Nanobody variants against a cysteine-rich CPCC domain-containing protein

The starting design is a 123-residue nanobody modelled against a cysteine-rich CPCC domain-containing protein from Bacillota. Its three binding loops, CDR1 to CDR3, and part of its framework rest on a surface that mixes acidic and hydrophobic residues.

Target sequence: MKEKFFYLPEAENNLPGEIQPDPQPPKPEGKYPCPCCSCITFPVPREEAVAFICPVCFWENDLFLSREDEPSDENHGLTLAQARENYKTLGVCRRELLPYVRAPRPGELPR

Starting nanobody: DVQLVESGGGLVQPGGSLRLSCAASGRTFSIRIMGWFRQAPGKEREFIGAIKVSNGKTYYALSEKGRFTISRDNSKNTLYLQMNSLRPEDTAVYYCAAKGPRDPPNLDGFDYWGQGTLVTVSS

Structure prediction before any mutation:
Amino acid sequence: MKEKFFYLPEAENNLPGEIQPDPQPPKPEGKYPCPCCSCITFPVPREEAVAFICPVCFWENDLFLSREDEPSDENHGLTLAQARENYKTLGVCRRELLPYVRAPRPGELPR
Amino acid sequence: DVQLVESGGGLVQPGGSLRLSCAASGRTFSIRIMGWFRQAPGKEREFIGAIKVSNGKTYYALSEKGRFTISRDNSKNTLYLQMNSLRPEDTAVYYCAAKGPRDPPNLDGFDYWGQGTLVTVSS
Repeated sequence: MKEKFFYLPEAENNLPGEIQPDPQPPKPEGKYPCPCCSCITFPVPREEAVAFICPVCFWENDLFLSREDEPSDENHGLTLAQARENYKTLGVCRRELLPYVRAPRPGELPR
Repeated sequence: DVQLVESGGGLVQPGGSLRLSCAASGRTFSIRIMGWFRQAPGKEREFIGAIKVSNGKTYYALSEKGRFTISRDNSKNTLYLQMNSLRPEDTAVYYCAAKGPRDPPNLDGFDYWGQGTLVTVSS
């Protein structure tokens, strides 16, 4: 299965929708914690994971925020604090994203 | 539905400067974030920095403090990367990228990528 693929689009990403249908790239193992759910899903440090979406809680990393209680327009006005509480209670940063999340893999559990 | 075309790459001497451009076309009203990446031969792609379209706020990777500046011309839908004090290790293919709404969401960060423009820093 592929590694590090989810950072970069296919070589022909300028042609949206033309991707390899069968070889589902494996998600590279995460190495860093998500700021929302703490699962080890980020392949690079938070400060480099621009616009990355955590597959466990679906929080979009927002490097433009100055404070954790600042609303994130990339996350529909949610603050990181609100998203953390939502994860605790719903298993997702925002209720309508529940169909898209997945459970953390064993290697992604918080340390 | 969004196309990105980089330009302005070339050969430049150490200590020199270069300005890269990225022209966006298509459904550009949906773009929320634009950014620059680079990839040197044999290395992984490296994040340089990004700009939020709605308010012009910028964010730079820690490794690029002080030498590179990102700006955008809203009227031309063009992103710029001003590179100063260039060094041989800045030799890479430079990519423009953009993030907009998708359904389903793209987890890998940016949705659209240019073909890249080569910058060679050599005496």

All structures and binding outcomes here are computed rather than measured. Residues are numbered sequentially along each chain, not by an antibody scheme. Each candidate makes one change to the current lead, the best nanobody so far.

Problem: With tyrosine in place of Lys52, is the candidate predicted to bind less well than the starting design?

Solution: Yes, less well. In CDR2, Lys52 forms salt bridges with target Asp62 and Asp73 and lies against Phe64. Tyrosine touches target Phe64 and Glu74 but has no charge to sustain the bridges, a likely reason for the decline. The nanobody also shifts, and its Ile33 and Lys57 lose contacts with target Phe64.

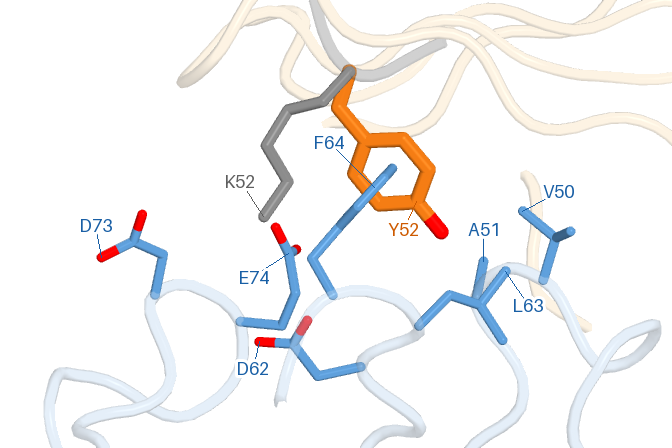
Tyrosine (orange) in place of Lys52 (gray), with target residues in blue, including Asp62, Phe64, Asp73 and Glu74. Dashes in these pictures mark polar contacts in a single prediction; the discussion ignores those that don't recur across predictions.

Problem: Is the target expected to be bound less tightly with phenylalanine in place of Tyr59?

Solution: Yes, less tightly. This CDR2 ring still meets target Leu63 and Phe64, but loses its packing against target Glu47 and its hydrogen bond to that residue's backbone. The missing hydroxyl probably matters, although binder Leu107 also leaves target Pro55 as the pose moves.

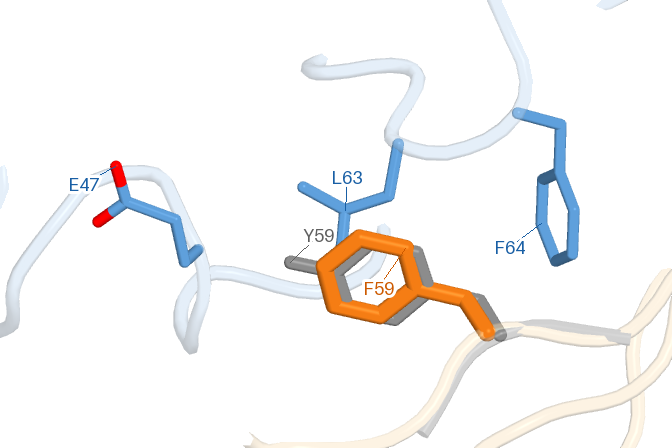
Phenylalanine in place of Tyr59, with target Glu47, Leu63 and Phe64.

Problem: Does tryptophan in place of Ala50 bring stronger predicted binding?

Solution: No, it weakens. Ala50 in CDR2 only grazes target Val50 and Phe64, whereas tryptophan presses against both and Leu63. The pose shifts, suggesting that the bulky ring displaces the nanobody to make room.

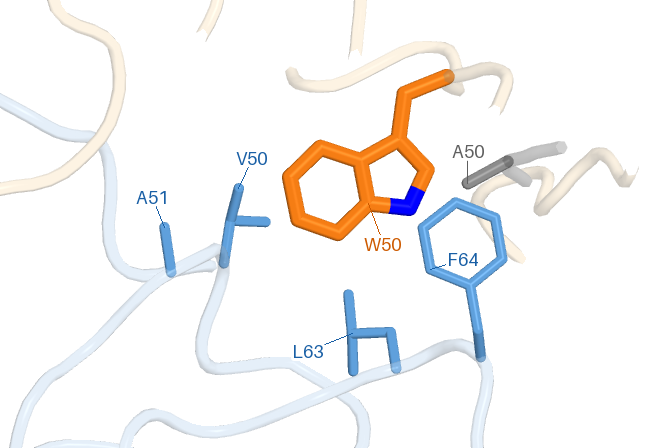
Tryptophan in place of Ala50, with target Val50, Leu63 and Phe64.

Problem: With leucine in place of Ile51, is the candidate predicted to bind less well than the current lead?

Solution: No, about as well. Both side chains at this CDR2 position merely brush target Phe64, so the exchange probably alters little.

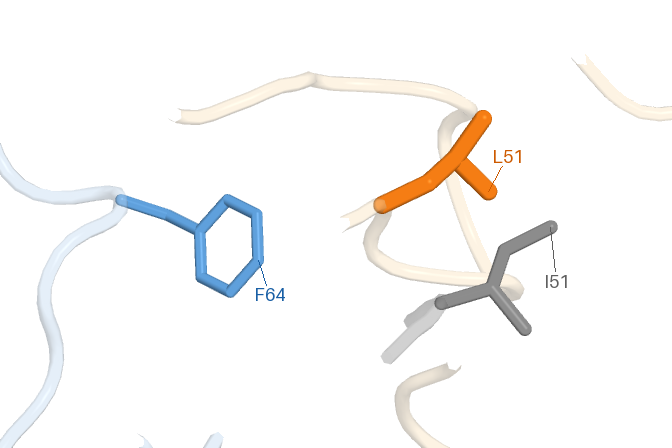
Leucine in place of Ile51, with target Phe64.

Problem: Will modelled binding be less tight with leucine in place of Pro105?

Solution: No, about equally tight. Pro105 in CDR3 rests on target Phe58, while leucine finds no lasting partner in the shifted pose. That proline contact appears dispensable.

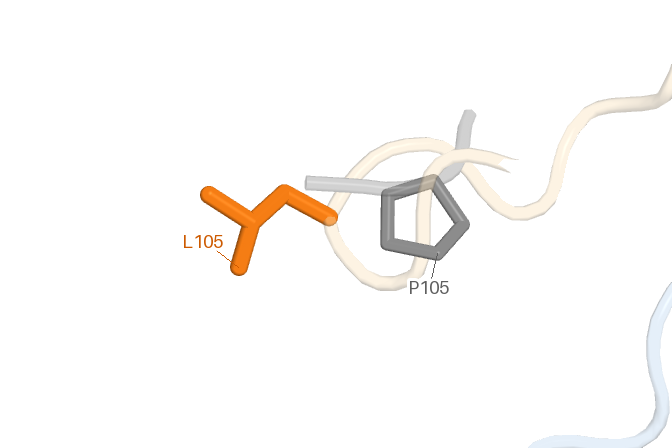
Leucine in place of Pro105, with the old binder overlaid on the new pose and no target residue near enough to draw.

Problem: Does asparagine in place of Ala50 strengthen predicted binding?

Solution: No, it weakens. Alanine sits near the hydrophobic target residues Val50 and Phe64, where a larger, polar amide may fit poorly. This candidate cannot be placed reliably on the target, so contacts cannot confirm that idea.

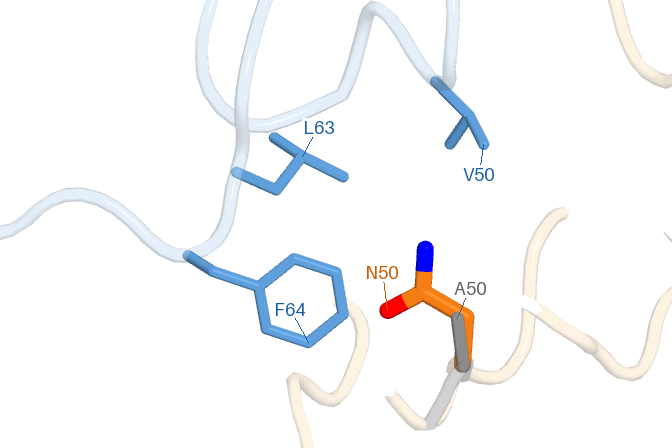
Asparagine in place of Ala50, with target Val50, Leu63 and Phe64.

Problem: With threonine in place of Ser54, is the candidate expected to bind less well?

Solution: No, about as well. Either small CDR2 side chain scarcely reaches target Asp73. Binder Pro105 slips off target Phe58, again at no evident cost.

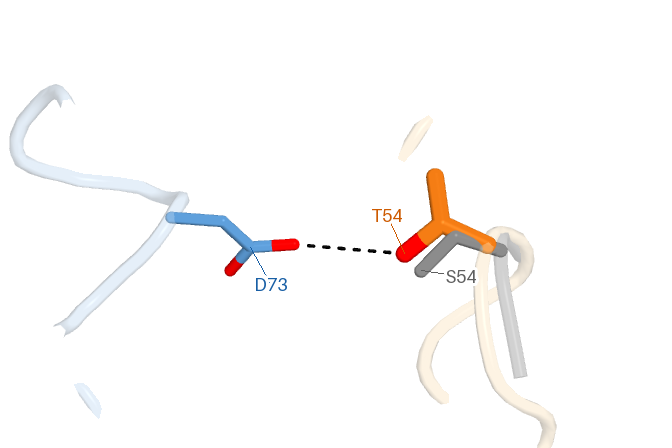
Threonine in place of Ser54, with target Asp73.

Problem: Is the target predicted to be held less tightly with valine in place of Phe110?

Solution: No, about as tightly. The CDR3 phenylalanine leans on target Val50, which the shorter valine only skims after a shift in pose. A large ring seems unnecessary here.

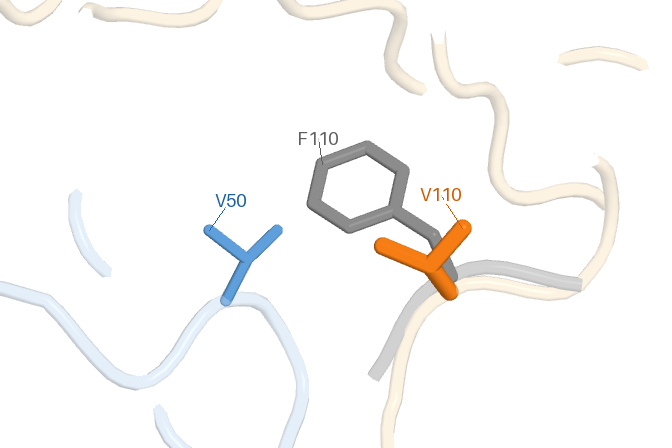
Valine in place of Phe110 near target Val50, with the old binder overlaid on the new pose.

Problem: Does valine in place of Lys99 bring stronger computed binding than that of the current lead?

Solution: Yes, and this candidate replaces the starting design as the current lead. Both CDR3 residues contact target Ala51, but valine may suit that nonpolar neighbour better than a charged chain does. As the pose adjusts, binder Lys57 gains a salt bridge to target Glu70 and binder Arg102 reaches target Ile53, which may also help. Binder Ile33 loses target Glu74, and binder Pro105 loses target Phe58.

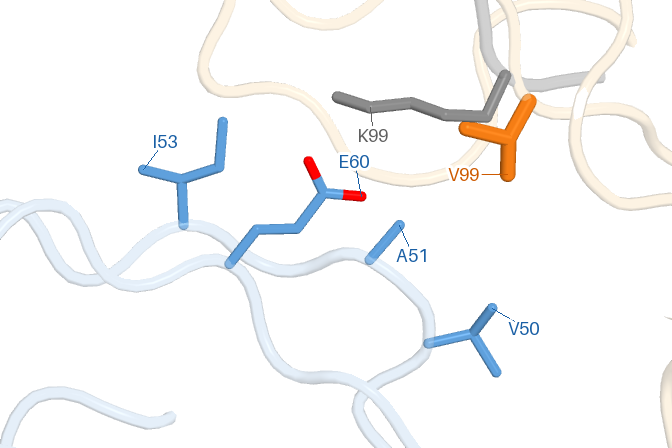
Valine in place of Lys99, with target Val50, Ala51, Ile53 and Glu60.

Problem: With phenylalanine in place of Arg32, is the candidate predicted to bind less well?

Solution: Yes, far less well. Arg32 in CDR1 forms salt bridges with target Glu60 and Glu74, whereas the neutral ring makes no stable contact. Losing this charge pairing probably drives the fall. The new contacts of binder Lys57 and Arg102 also disappear as the nanobody moves.

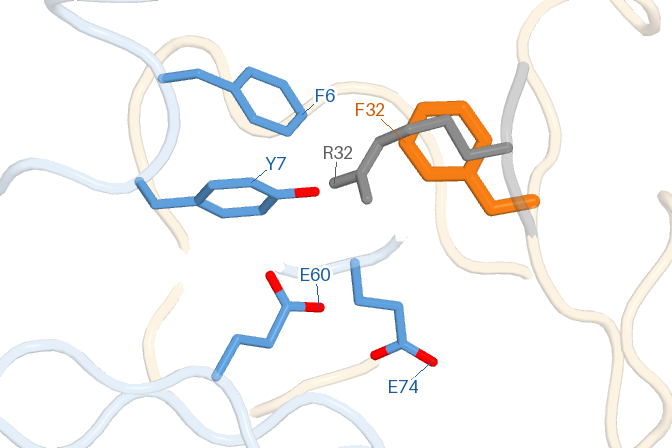
Phenylalanine in place of Arg32, with target Phe6, Tyr7, Glu60 and Glu74.

Problem: Will modelled binding be less tight with phenylalanine in place of Arg102?

Solution: No, tighter, and the change joins Val99 in the current lead. Arginine at this CDR3 position touches target Ile53, while phenylalanine spans target Ile53, Phe58 and Leu97. An aromatic ring plausibly suits this hydrophobic patch better. The altered pose also brings binder Pro105 against target Tyr100.

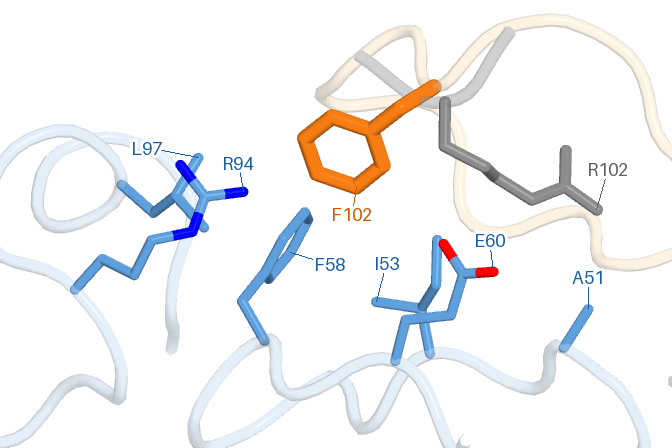
Phenylalanine in place of Arg102, with target residues including Ile53, Phe58 and Leu97.

Problem: Does tyrosine in place of Ala50 give stronger predicted binding?

Solution: No, it weakens greatly. Alanine lightly touches target Val50 and Phe64, but tyrosine yields no dependable pose to compare. Since tryptophan and asparagine also do worse, limited room is a plausible common cause.

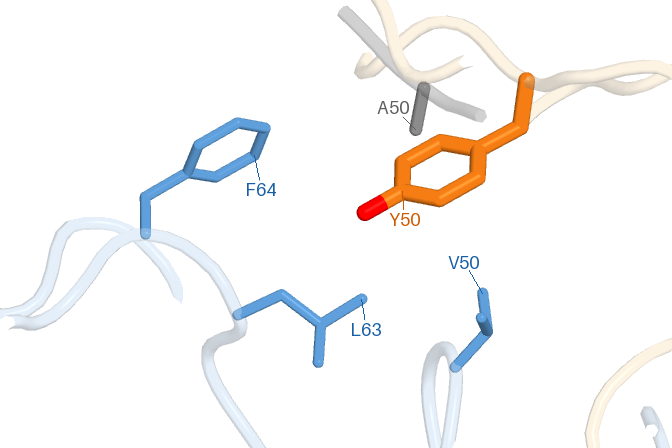
Tyrosine in place of Ala50, with target Val50, Leu63 and Phe64.

Problem: With serine in place of Pro104, is the candidate expected to bind less well than the current lead?

Solution: Yes, less well. Pro104 sits against target Tyr100, while serine only grazes target Phe5. Binder Phe102 trades target Ile53 and Phe58 for Glu74, and binder Phe37 leaves target Leu8, although binder Leu107 gains a backbone hydrogen bond to target Ile53. Proline's rigidity may keep CDR3 over the hydrophobic patch.

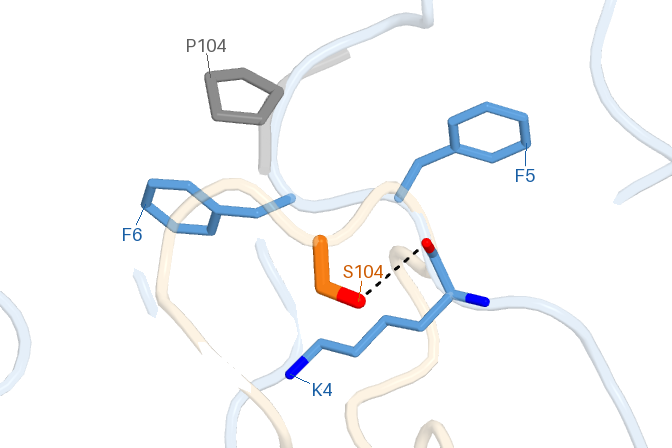
Serine in place of Pro104 near target Lys4, Phe5 and Phe6, with the old binder overlaid on the new pose.

Problem: Is the target predicted to be bound less tightly with proline in place of Leu107?

Solution: Yes, far less tightly. Leu107 in CDR3 nestles against target Ile53, Pro55 and Phe58, while proline makes only faint contact with target Phe52. Binder Phe102 loses target Phe58 and binder Phe37 loses target Leu8, though binder Ile33 gains target Val50. Proline lacks leucine's reach and constrains the backbone, which probably unseats the loop.

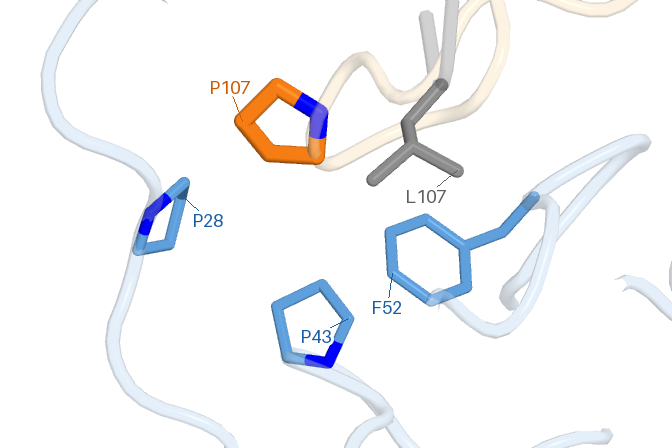
Proline in place of Leu107 near target Pro28, Pro43 and Phe52, with the old binder overlaid on the new pose.

Problem: Does aspartate in place of Pro105 bring stronger computed binding?

Solution: Yes, and the current lead takes up this change too. Proline contacts target Tyr100 and aspartate has no consistent target partner, so its own contacts do not explain the gain. The effect may be indirect: in the shifted pose, binder Leu107 regains a backbone hydrogen bond to target Ile53 that the starting design also makes.

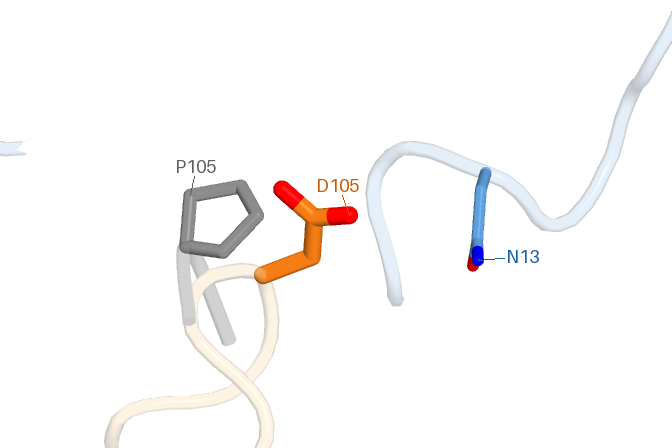
Aspartate in place of Pro105 near target Asn13, with the old binder overlaid on the new pose.

Problem: With arginine in place of Ser54, is the candidate predicted to bind less well?

Solution: No, about as well, so the current lead stands. Serine hardly reaches target Asp73, whereas arginine lies against it and forms a salt bridge. The cost of restraining a long side chain and shedding its water may cancel the benefit.

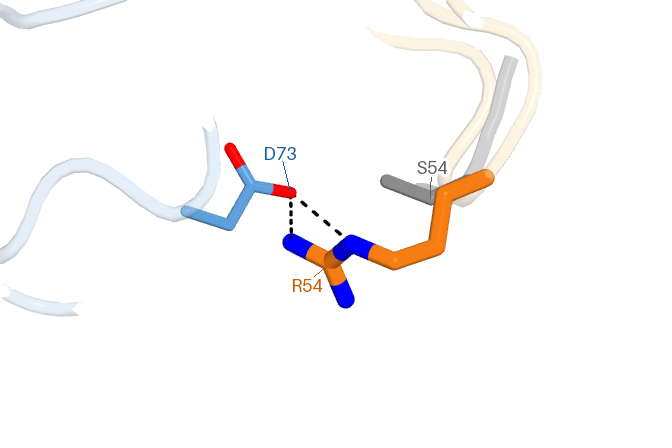
Arginine in place of Ser54, with target Asp73.

Problem: Will modelled binding be less tight with tyrosine in place of Lys52, this time in the current lead?

Solution: Yes, far less tight. Lys52 now forms salt bridges with target Asp62 and Glu74. Tyrosine keeps the packing against target Phe64 and Glu74 but loses the bridges. Binder Ile33 also leaves target Phe64, and binder Lys57 loses its bonds to the target's Phe64 backbone and Glu70. The lysine's charge seems to position this whole region.

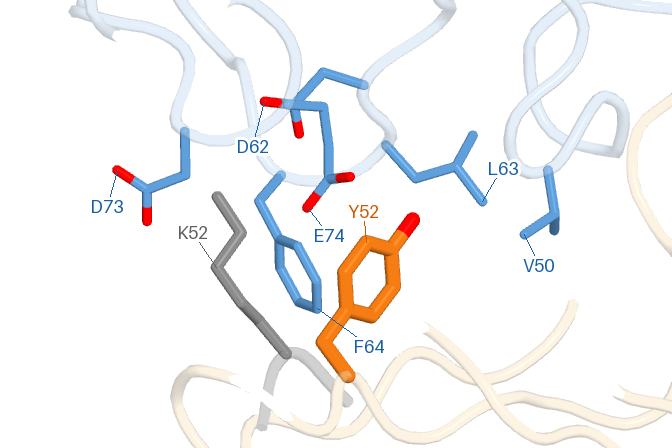
Tyrosine in place of Lys52, with target residues including Asp62, Phe64, Asp73 and Glu74.

The best candidate overall carries valine in place of Lys99, phenylalanine in place of Arg102 and aspartate in place of Pro105. It is predicted to bind far better than the starting design, and its interface is modelled with confidence.

Final nanobody: DVQLVESGGGLVQPGGSLRLSCAASGRTFSIRIMGWFRQAPGKEREFIGAIKVSNGKTYYALSEKGRFTISRDNSKNTLYLQMNSLRPEDTAVYYCAAVGPFDPDNLDGFDYWGQGTLVTVSS

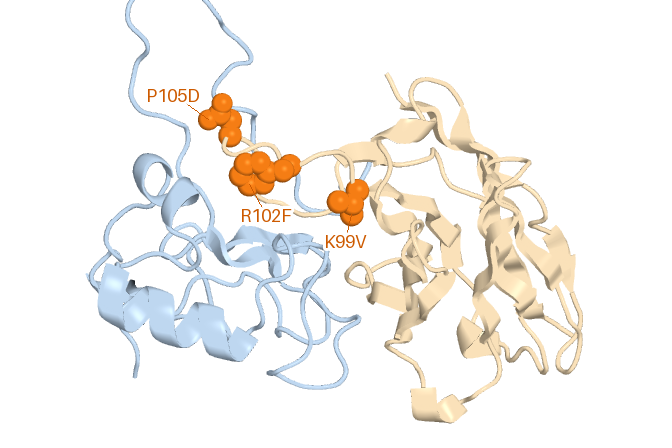
The whole final complex, with the target pale blue, the binder pale orange and the side chains that differ from the start as orange spheres.

Against this target, the predictions favor positive side chains at binder positions 32 and 52, facing target Glu60, Asp62 and Glu74. Around target Phe64, they favor binder Tyr59 with its hydroxyl intact, accompanied by Ile33 and Lys57, which are not themselves varied. Over target Ala51, Ile53, Phe58 and Leu97, they favor the binder's nonpolar Val99, Phe102 and Leu107, with proline at 104 and aspartate at 105 perhaps setting the loop's shape.

Binder positions 51, 54 and 110 tolerate the changes tried, without predicted gain. The changes to avoid are larger residues at 50, aromatic rings in place of the charges at 32 and 52, serine at 104 and proline at 107.